The target is an ATP-dependent DNA ligase family profile domain-containing protein from an unclassified Streptomyces.

Target sequence: MAQAAEVIPPVRPFASGVAYEQKFDGYRALVFTPATPGGRVLLQTRRGALDQGAFPDLVAAAEQLPAGLVLDGELLVWDAEAGALSFEGLQRRAAARTRSDPALAAKLPAFFVAFDLLQQGGRELLDLPYVERRARLEALFTDHALTAPWTLCPMTTDPAQAREWLDSWTDVSGVEGIVRAS

Starting minibinder: GEAIQYVEVGGFLWEFTAEYDEDDGELEYMIEPVEDLDDVSDEEFDEVLDTLVMRAEYDDDENRFRVRILLGGEEFTIDLDPDNISDAEVRTVR

This is the structural model for those sequences.
């Protein structure tokens, strides 16, 4: 990411208001779990590219998720030695694709910060308001006790809370800012 | 809008891509090898990859993103106009 807005946008009307989400320095990605057990996980980045071969650790974790999901989120990499998110580590993993040392995934593990749920149980959710899709995403995390590498993107509809996030999180390595979900 | 540029480094053809999201003001960019030109060994590839440093900066005065790429001992700069992202220009530094 080159630059992000550091100013909280004002609340603007749409169906149910404005949602604020933490923005991370990573790649926007979709994770597809198959409609039936035994199918293949797909990981799609920008341009429609299928990158599941580059991130076998994330694919293995996605195989443990319920069937028929489409998660929208940010693909991130943690530098285990530095104890921080690493955009350079992400770039190196993506560029290595399937050619690189498998130990690279151990040193630079992939994480996925989910901010939207586009399909659940094979049912497309895009016709639903964001608020309802978010509620289903939150329930998914709670009901299945999802843990690393799955992270629920922090979200608030309270501009004061978003201001506090911007003030406290922009000094954290790997956190770029706050974005408005619409 | 999407930018696509190609550079040859370390015996590979590399594809640089960037997309600009006007709503968020964000540039997403990546580079990946797309063709092995010289039968590069895995060890040689790893050595080139270990040199990769790529970072974009936004020039507010000119409304431009400039992506500096260090790869395989070579340095490239890619200039991107967010209003016309597909007209990217690549500049090699000796």

Nothing here is measured in a lab: every structure and outcome is a computer prediction.

The first step is Glu28→Gln, in the binder's third strand. The glutamate rests against the target's Tyr27, forms a salt bridge with Arg46 and hydrogen-bonds to the backbone of Arg28. Checked in silico, the edit looks like a wash, so the starting design remains the parent. Glutamine gives up Arg46 but keeps the other contacts, suggesting that the charge is dispensable.

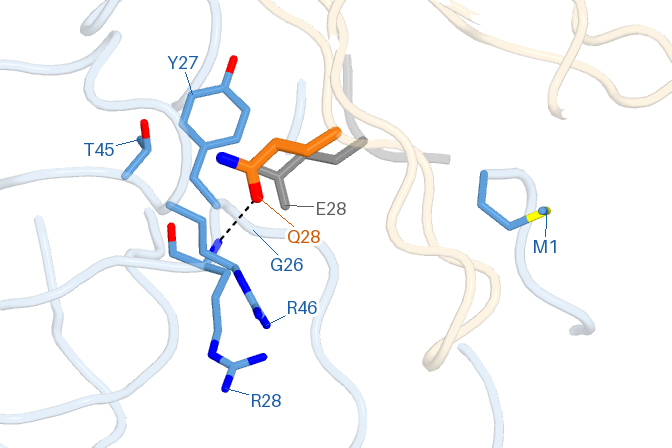
Glu28→Gln, with the old side chain in gray, the new one in orange, and target residues including Tyr27, Arg28 and Arg46 in blue. The close-ups each come from a single predicted structure, whose polar contacts are dashed; some don't hold up in repeat predictions, and the text doesn't count them.

Next comes Val40→Gly/Met54→Leu. Val40, in a loop, grazes the target's Arg99, while Met54, in the fourth strand, lies against target Gln91 and hydrogen-bonds to it through its own backbone. Against the parent, the pair is predicted to lose heavily on binding. No reliable bound arrangement emerges, and neither edit can be blamed alone.

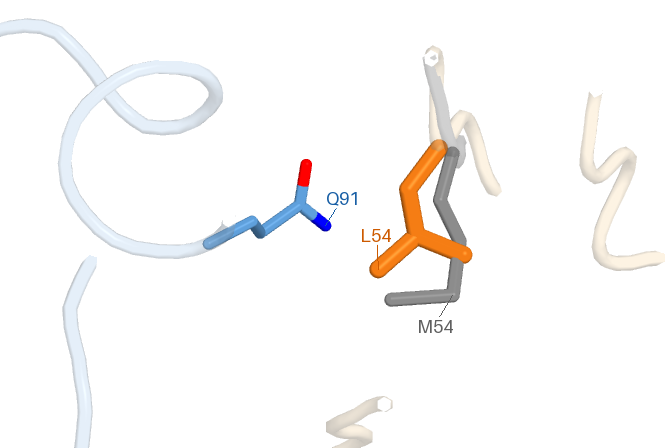
Met54→Leu overlaid on the parent's pose, beside target Gln91.

Glu28→Met/Asp50→Phe replaces two acids, one touching the target's Tyr27, Arg28 and Arg46, the other brushing its Arg92 from the binder's first helix. Following these edits, the binder is expected to bind much more weakly, and its placement becomes uncertain. Greasy side chains may be poor neighbors for those arginines.

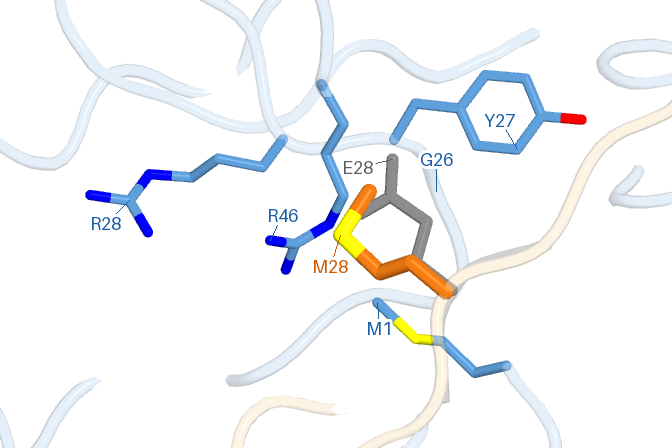
Glu28→Met overlaid on the parent's pose, near target Tyr27, Arg28 and Arg46.

Leu52→Met changes a loop residue that nestles against the target's Gln91 and Arg92, with a backbone hydrogen bond to the latter. Predicted binding after this edit: reduced. Methionine still touches both residues, but the hydrogen bond disappears and the binder shifts. Leucine's branched shape may help hold the loop in position.

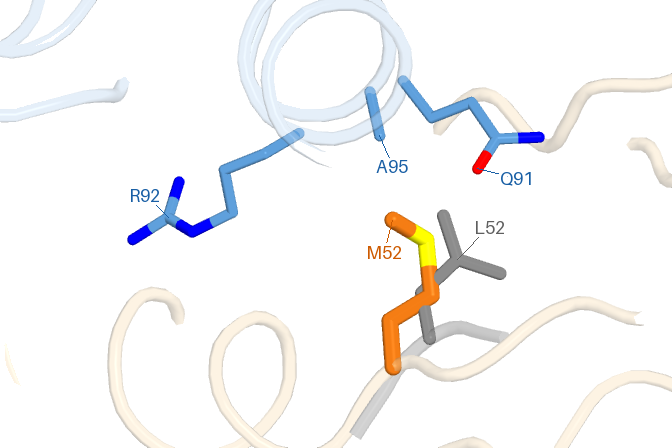
Leu52→Met beside target Gln91, Arg92 and Ala95.

Ile4→Met/Glu28→Asn alters a first-strand residue that skims the target's Arg47, along with the glutamate that reaches its Tyr27, Arg28 and Arg46. In silico, this looks like a downgrade. Met4 finds no lasting partner, Asn28 only grazes Arg46, and the binder's Asp46 ends up near the like-charged target Asp101. Asparagine may be too short to do what glutamine does, though the second edit clouds that comparison.

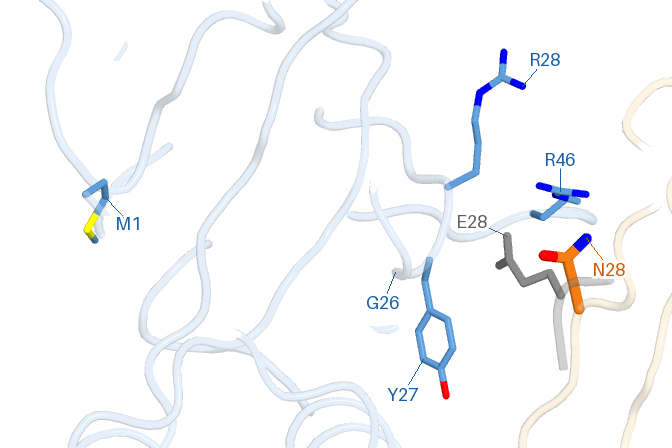
Glu28→Asn with target Tyr27, Arg28 and Arg46.

Met54→Thr is a lone edit at the position that leans on and hydrogen-bonds to the target's Gln91. Against the parent, it loses by a wide margin on predicted binding, with no dependable model of the complex. Short, branched threonine may fail to reproduce methionine's packing or may disturb the strand.

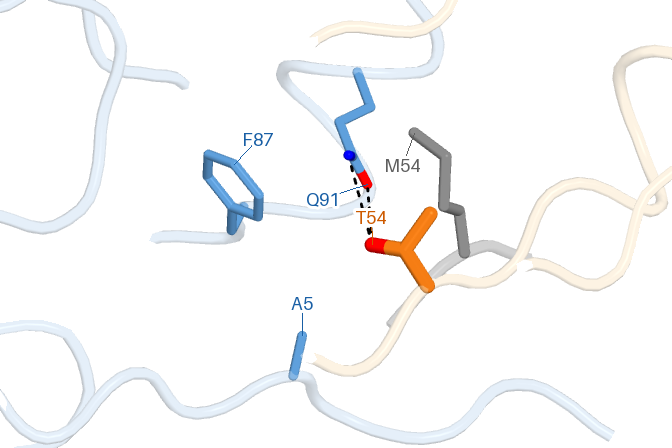
Met54→Thr with target Ala5, Phe87 and Gln91.

Asn63→Asp adds a charge in the fifth strand, where the asparagine has no consistent target contact. The edited binder is expected to bind about as strongly as before, and the parent stays. Aspartate has no steady partner either, which probably explains the indifference.

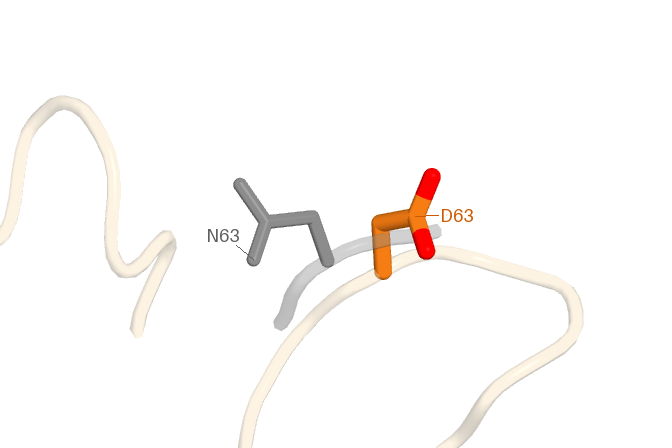
Asn63→Asp, with no target residue near enough to show.

Ile31→Phe enlarges a third-strand residue in glancing contact with the target's Ala95. Computed binding after the edit: sharply reduced. The binder can no longer be placed with confidence. So faint a contact does not explain the loss, although the ring might crowd the binder's own fold.

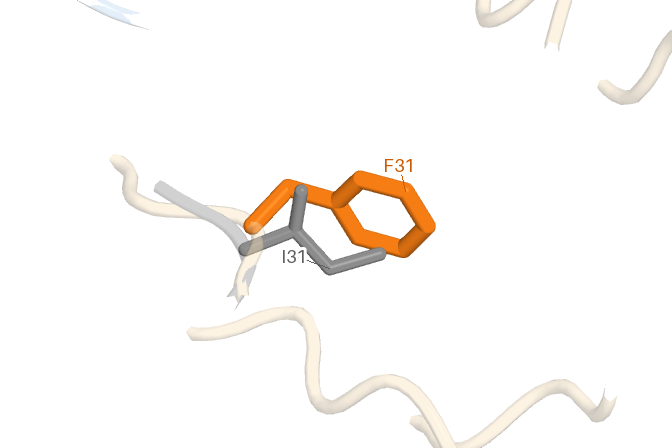
Ile31→Phe, with no target residue within drawing range.

In Phe12→Asp/Leu52→Val, the second-strand phenylalanine starts out against the target's Arg99, and the leucine against its Gln91 and Arg92. Checked computationally, the pair looks like a major downgrade, with no trustworthy bound position. Both edits remove hydrophobic surface, and either could be responsible.

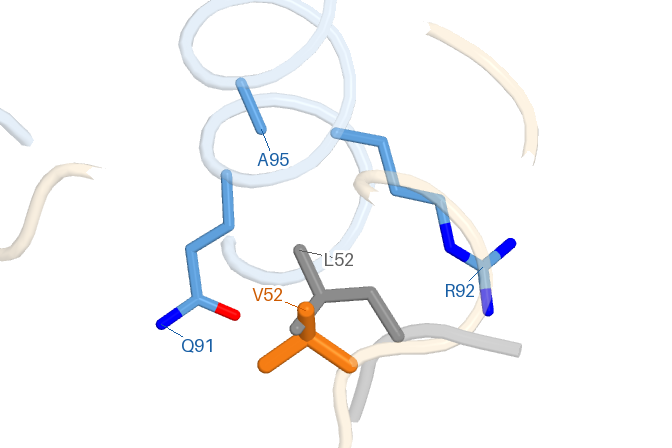
Leu52→Val overlaid on the parent's pose, near target Gln91, Arg92 and Ala95.

Arg55→Lys keeps the charge of a fourth-strand residue that lightly touches the target's Met1 and Asp25. Against the parent, it is predicted to lose on binding. Lysine holds no steady contact, the binder moves, and its Glu28 loses the hydrogen bond to target Arg28. Arginine's reach or broad tip may matter beyond its charge.

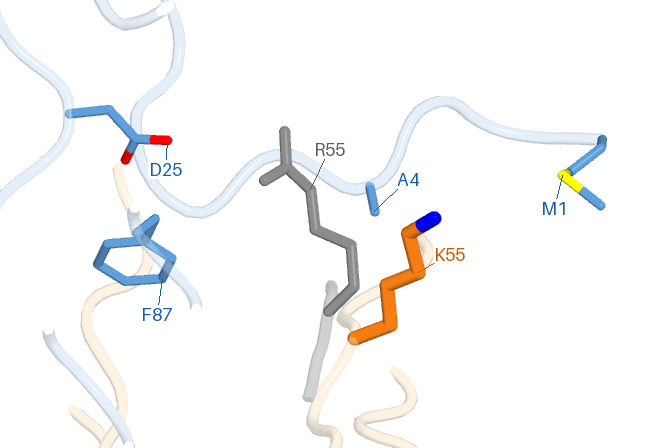
Arg55→Lys with target Met1, Ala4, Asp25 and Phe87.

Trp14→Phe shrinks a second-strand ring that just reaches the target's Ala95. Following the edit, modelled binding is weaker, and the binder's placement is unclear. The contact alone says little about why; perhaps the larger ring supports the binding face from within.

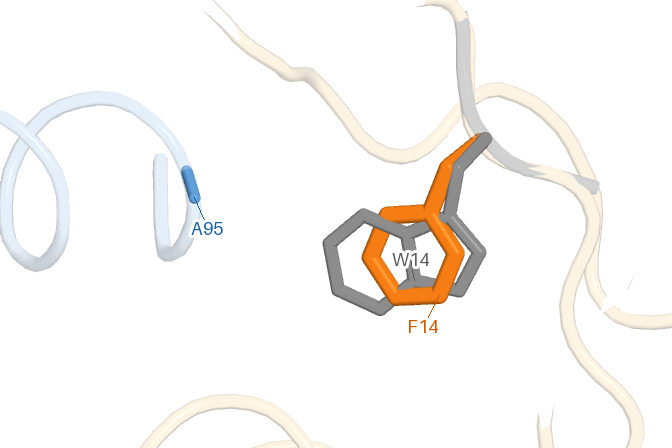
Trp14→Phe overlaid on the parent's pose, beside target Ala95.

Glu32→Gln neutralizes a third-strand residue that forms a salt bridge with the target's Arg97 and sits close to its negatively charged Asp51. Predicted binding after the edit: improved, and this design becomes the parent. Glutamine still lies against Arg97 and now hydrogen-bonds to the backbone of target Ala94. The binder's Pro33 gains packing and a backbone hydrogen bond with Arg97, while its Glu28 and Leu52 stop packing against target Arg46 and Arg92, respectively. Relief from repulsion, together with the new hydrogen bonds, plausibly outweighs the lost salt bridge.

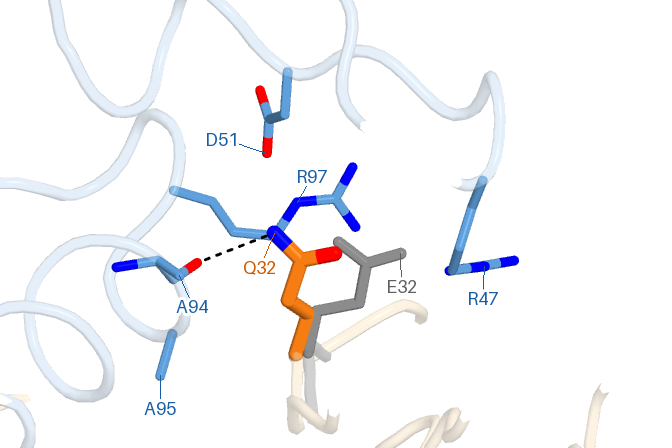
Glu32→Gln among target Asp51, Ala94 and Arg97.

On this parent comes Glu28→Gln/Pro33→Tyr, both in the third strand. The glutamate touches the target's Tyr27 and the backbone of Arg28, and the proline meets its Ala95 and Arg97. In silico, the pair looks like a large upgrade, and both edits join the parent.

Tyr33 makes a backbone-to-backbone hydrogen bond with target Ala95, keeps the one to Arg97, and both rests against and hydrogen-bonds to Arg99. Gln28 adds packing against target Arg28. The binder also resettles: its Trp14 closes in on Ala95, its Glu15 swaps a salt bridge with target Arg47 for one with Arg97, its Glu2 trades a salt bridge with Arg47 for packing, and its Phe12 leaves Arg99. Tyrosine supplies both a ring and the backbone NH that proline lacks, making it an appealing explanation, especially as Glu28→Gln was neutral earlier. It is not tested alone, however, so the credit belongs to the pair.

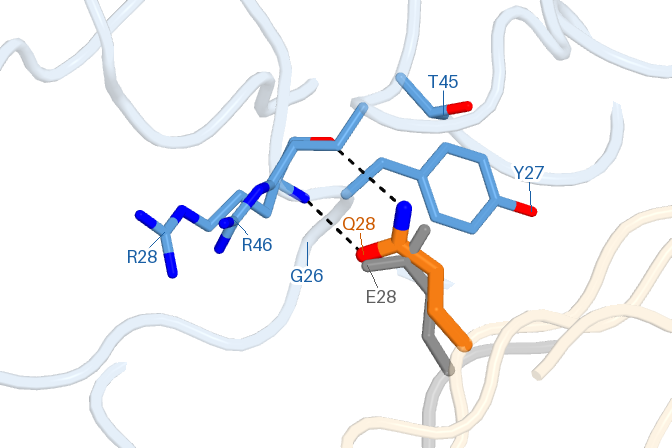
Glu28→Gln with target Tyr27, Arg28, Thr45 and Arg46.

Leu49→Glu edits a first-helix residue lying against the target's Arg92, Ala95 and Ala96. Against the parent, it is expected to lose badly on binding. Glutamate makes no lasting contact and the binder shifts, costing Gln28 its packing with target Arg28 and Gln32 a hydrogen bond to the backbone of target Leu50. The two alanines probably offer a charge little in return for shedding its water.

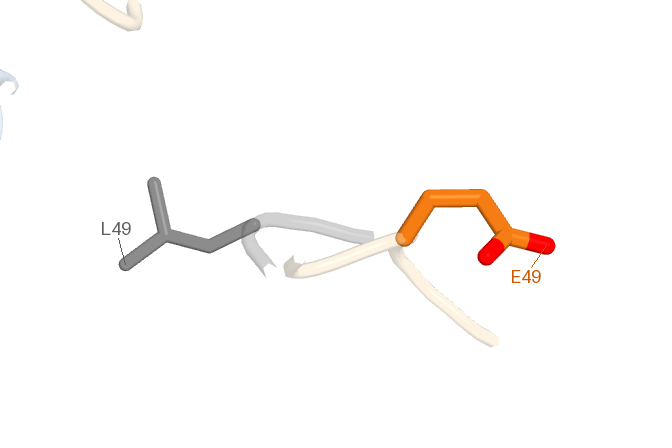
Leu49→Glu with the parent overlaid on the new pose and no target residue near enough to show.

Tyr33→Glu/Ser41→Glu replaces the tyrosine that engages the target's Ala95, Arg97 and Arg99, plus a loop serine that brushes Arg99. Following these edits, predicted binding is far weaker, and no convincing complex emerges. Negative charge near the arginines seems no substitute for the ring, though the two edits cannot be separated.

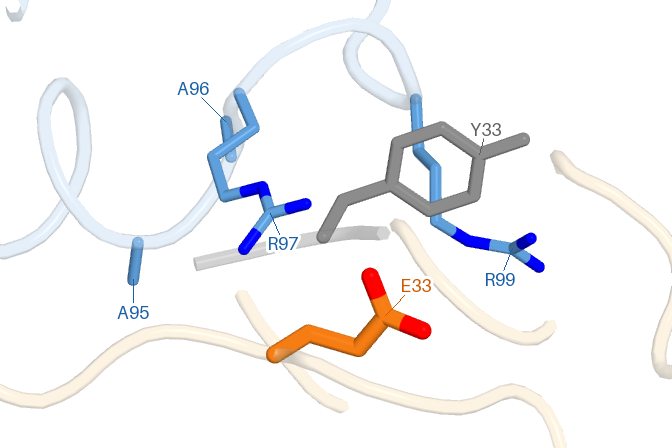
Tyr33→Glu with target Ala95, Ala96, Arg97 and Arg99.

Glu2→Val changes a first-strand residue resting against the target's Arg47. Computed binding after the edit: essentially unchanged, so the parent keeps glutamate. Valine makes the same contact, which apparently needs no charge.

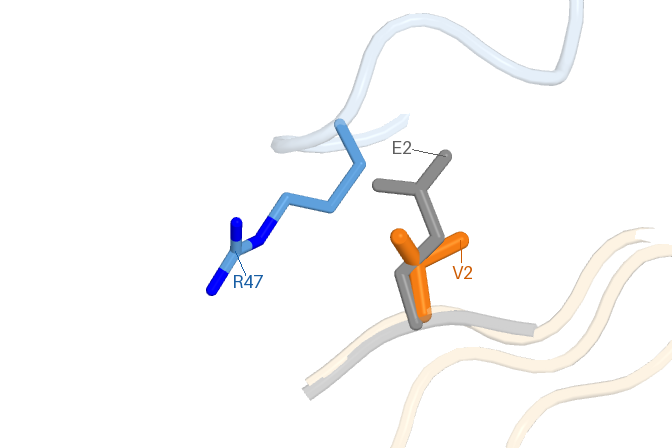
Glu2→Val beside target Arg47.

Tyr33→Gln/Met54→Ser swaps the tyrosine bonded to the target's Ala95, Arg97 and Arg99, and a methionine that now only grazes its Gln91. Checked in silico, this looks like a steep downgrade. Gln33 keeps both backbone hydrogen bonds but loses Arg99, Ser54 has no steady partner, and Gln32 lets go of target Ala94. New salt bridges from the binder's Asp21 and Asp24 to target Arg46 and Arg28 do not compensate, nor does packing of its Met30 against target Ala49. The missing ring, the missing methionine or both may be the cause.

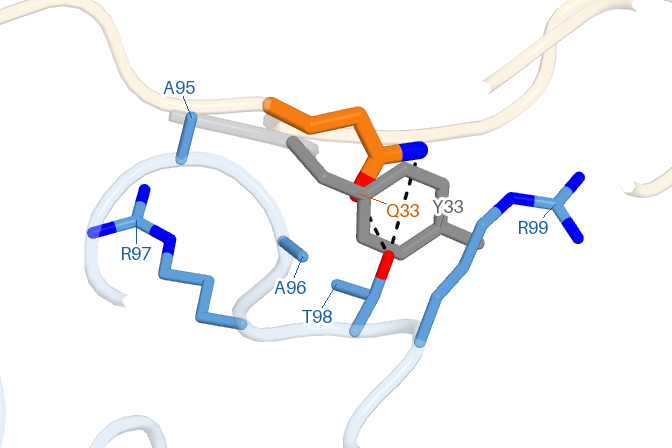
Tyr33→Gln with target Ala95, Arg97 and Arg99.

The best design overall carries Glu28→Gln/Glu32→Gln/Pro33→Tyr. It has a confidently modelled interface and is predicted to bind far better than the start.

Final sequence: GEAIQYVEVGGFLWEFTAEYDEDDGELQYMIQYVEDLDDVSDEEFDEVLDTLVMRAEYDDDENRFRVRILLGGEEFTIDLDPDNISDAEVRTVR

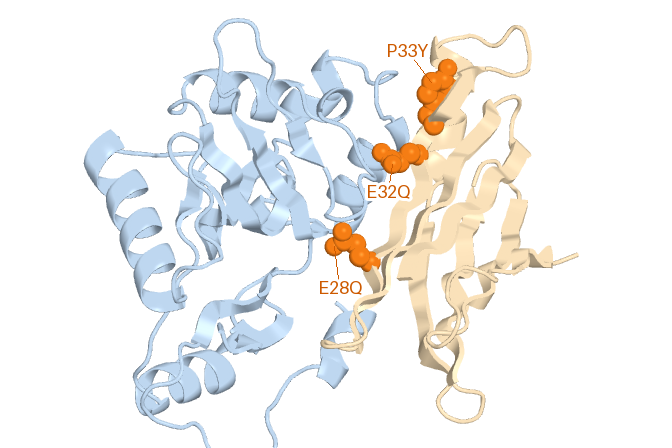
The final complex, with the target in pale blue, the binder in pale orange and the side chains changed from the start as orange spheres.

The predictions favor a binder whose third strand spans the target from Tyr27 and Arg28 to the stretch between Ala94 and Arg99, hydrogen-bonding to backbone at both sites. Binder position 28 suits a polar side chain as long as glutamine or glutamate. Position 32 does better with neutral glutamine near the target's Asp51, and tyrosine at 33, alongside Gln28, offers both a backbone NH and a ring for Arg99. In the binder's first helix, hydrophobic Phe45 and Leu49 cover the patch around target Ala95 and Ala96, while the binder's Glu15, Asp36, Asp42 and Asp50 pair with the surrounding arginines.

The predictions also favor keeping the binder's Trp14, Ile31, Leu52, Met54 and Arg55, where single replacements fare worse even when the original contact is faint. Positions 2 and 63 tolerate the edits tried. Avoid an acid at position 49, and be wary of edit pairs that shorten position 28, make it greasy or remove the ring at 33. Although this site is rich in arginine, the predictions favor close fit and backbone hydrogen bonds over extra negative charge.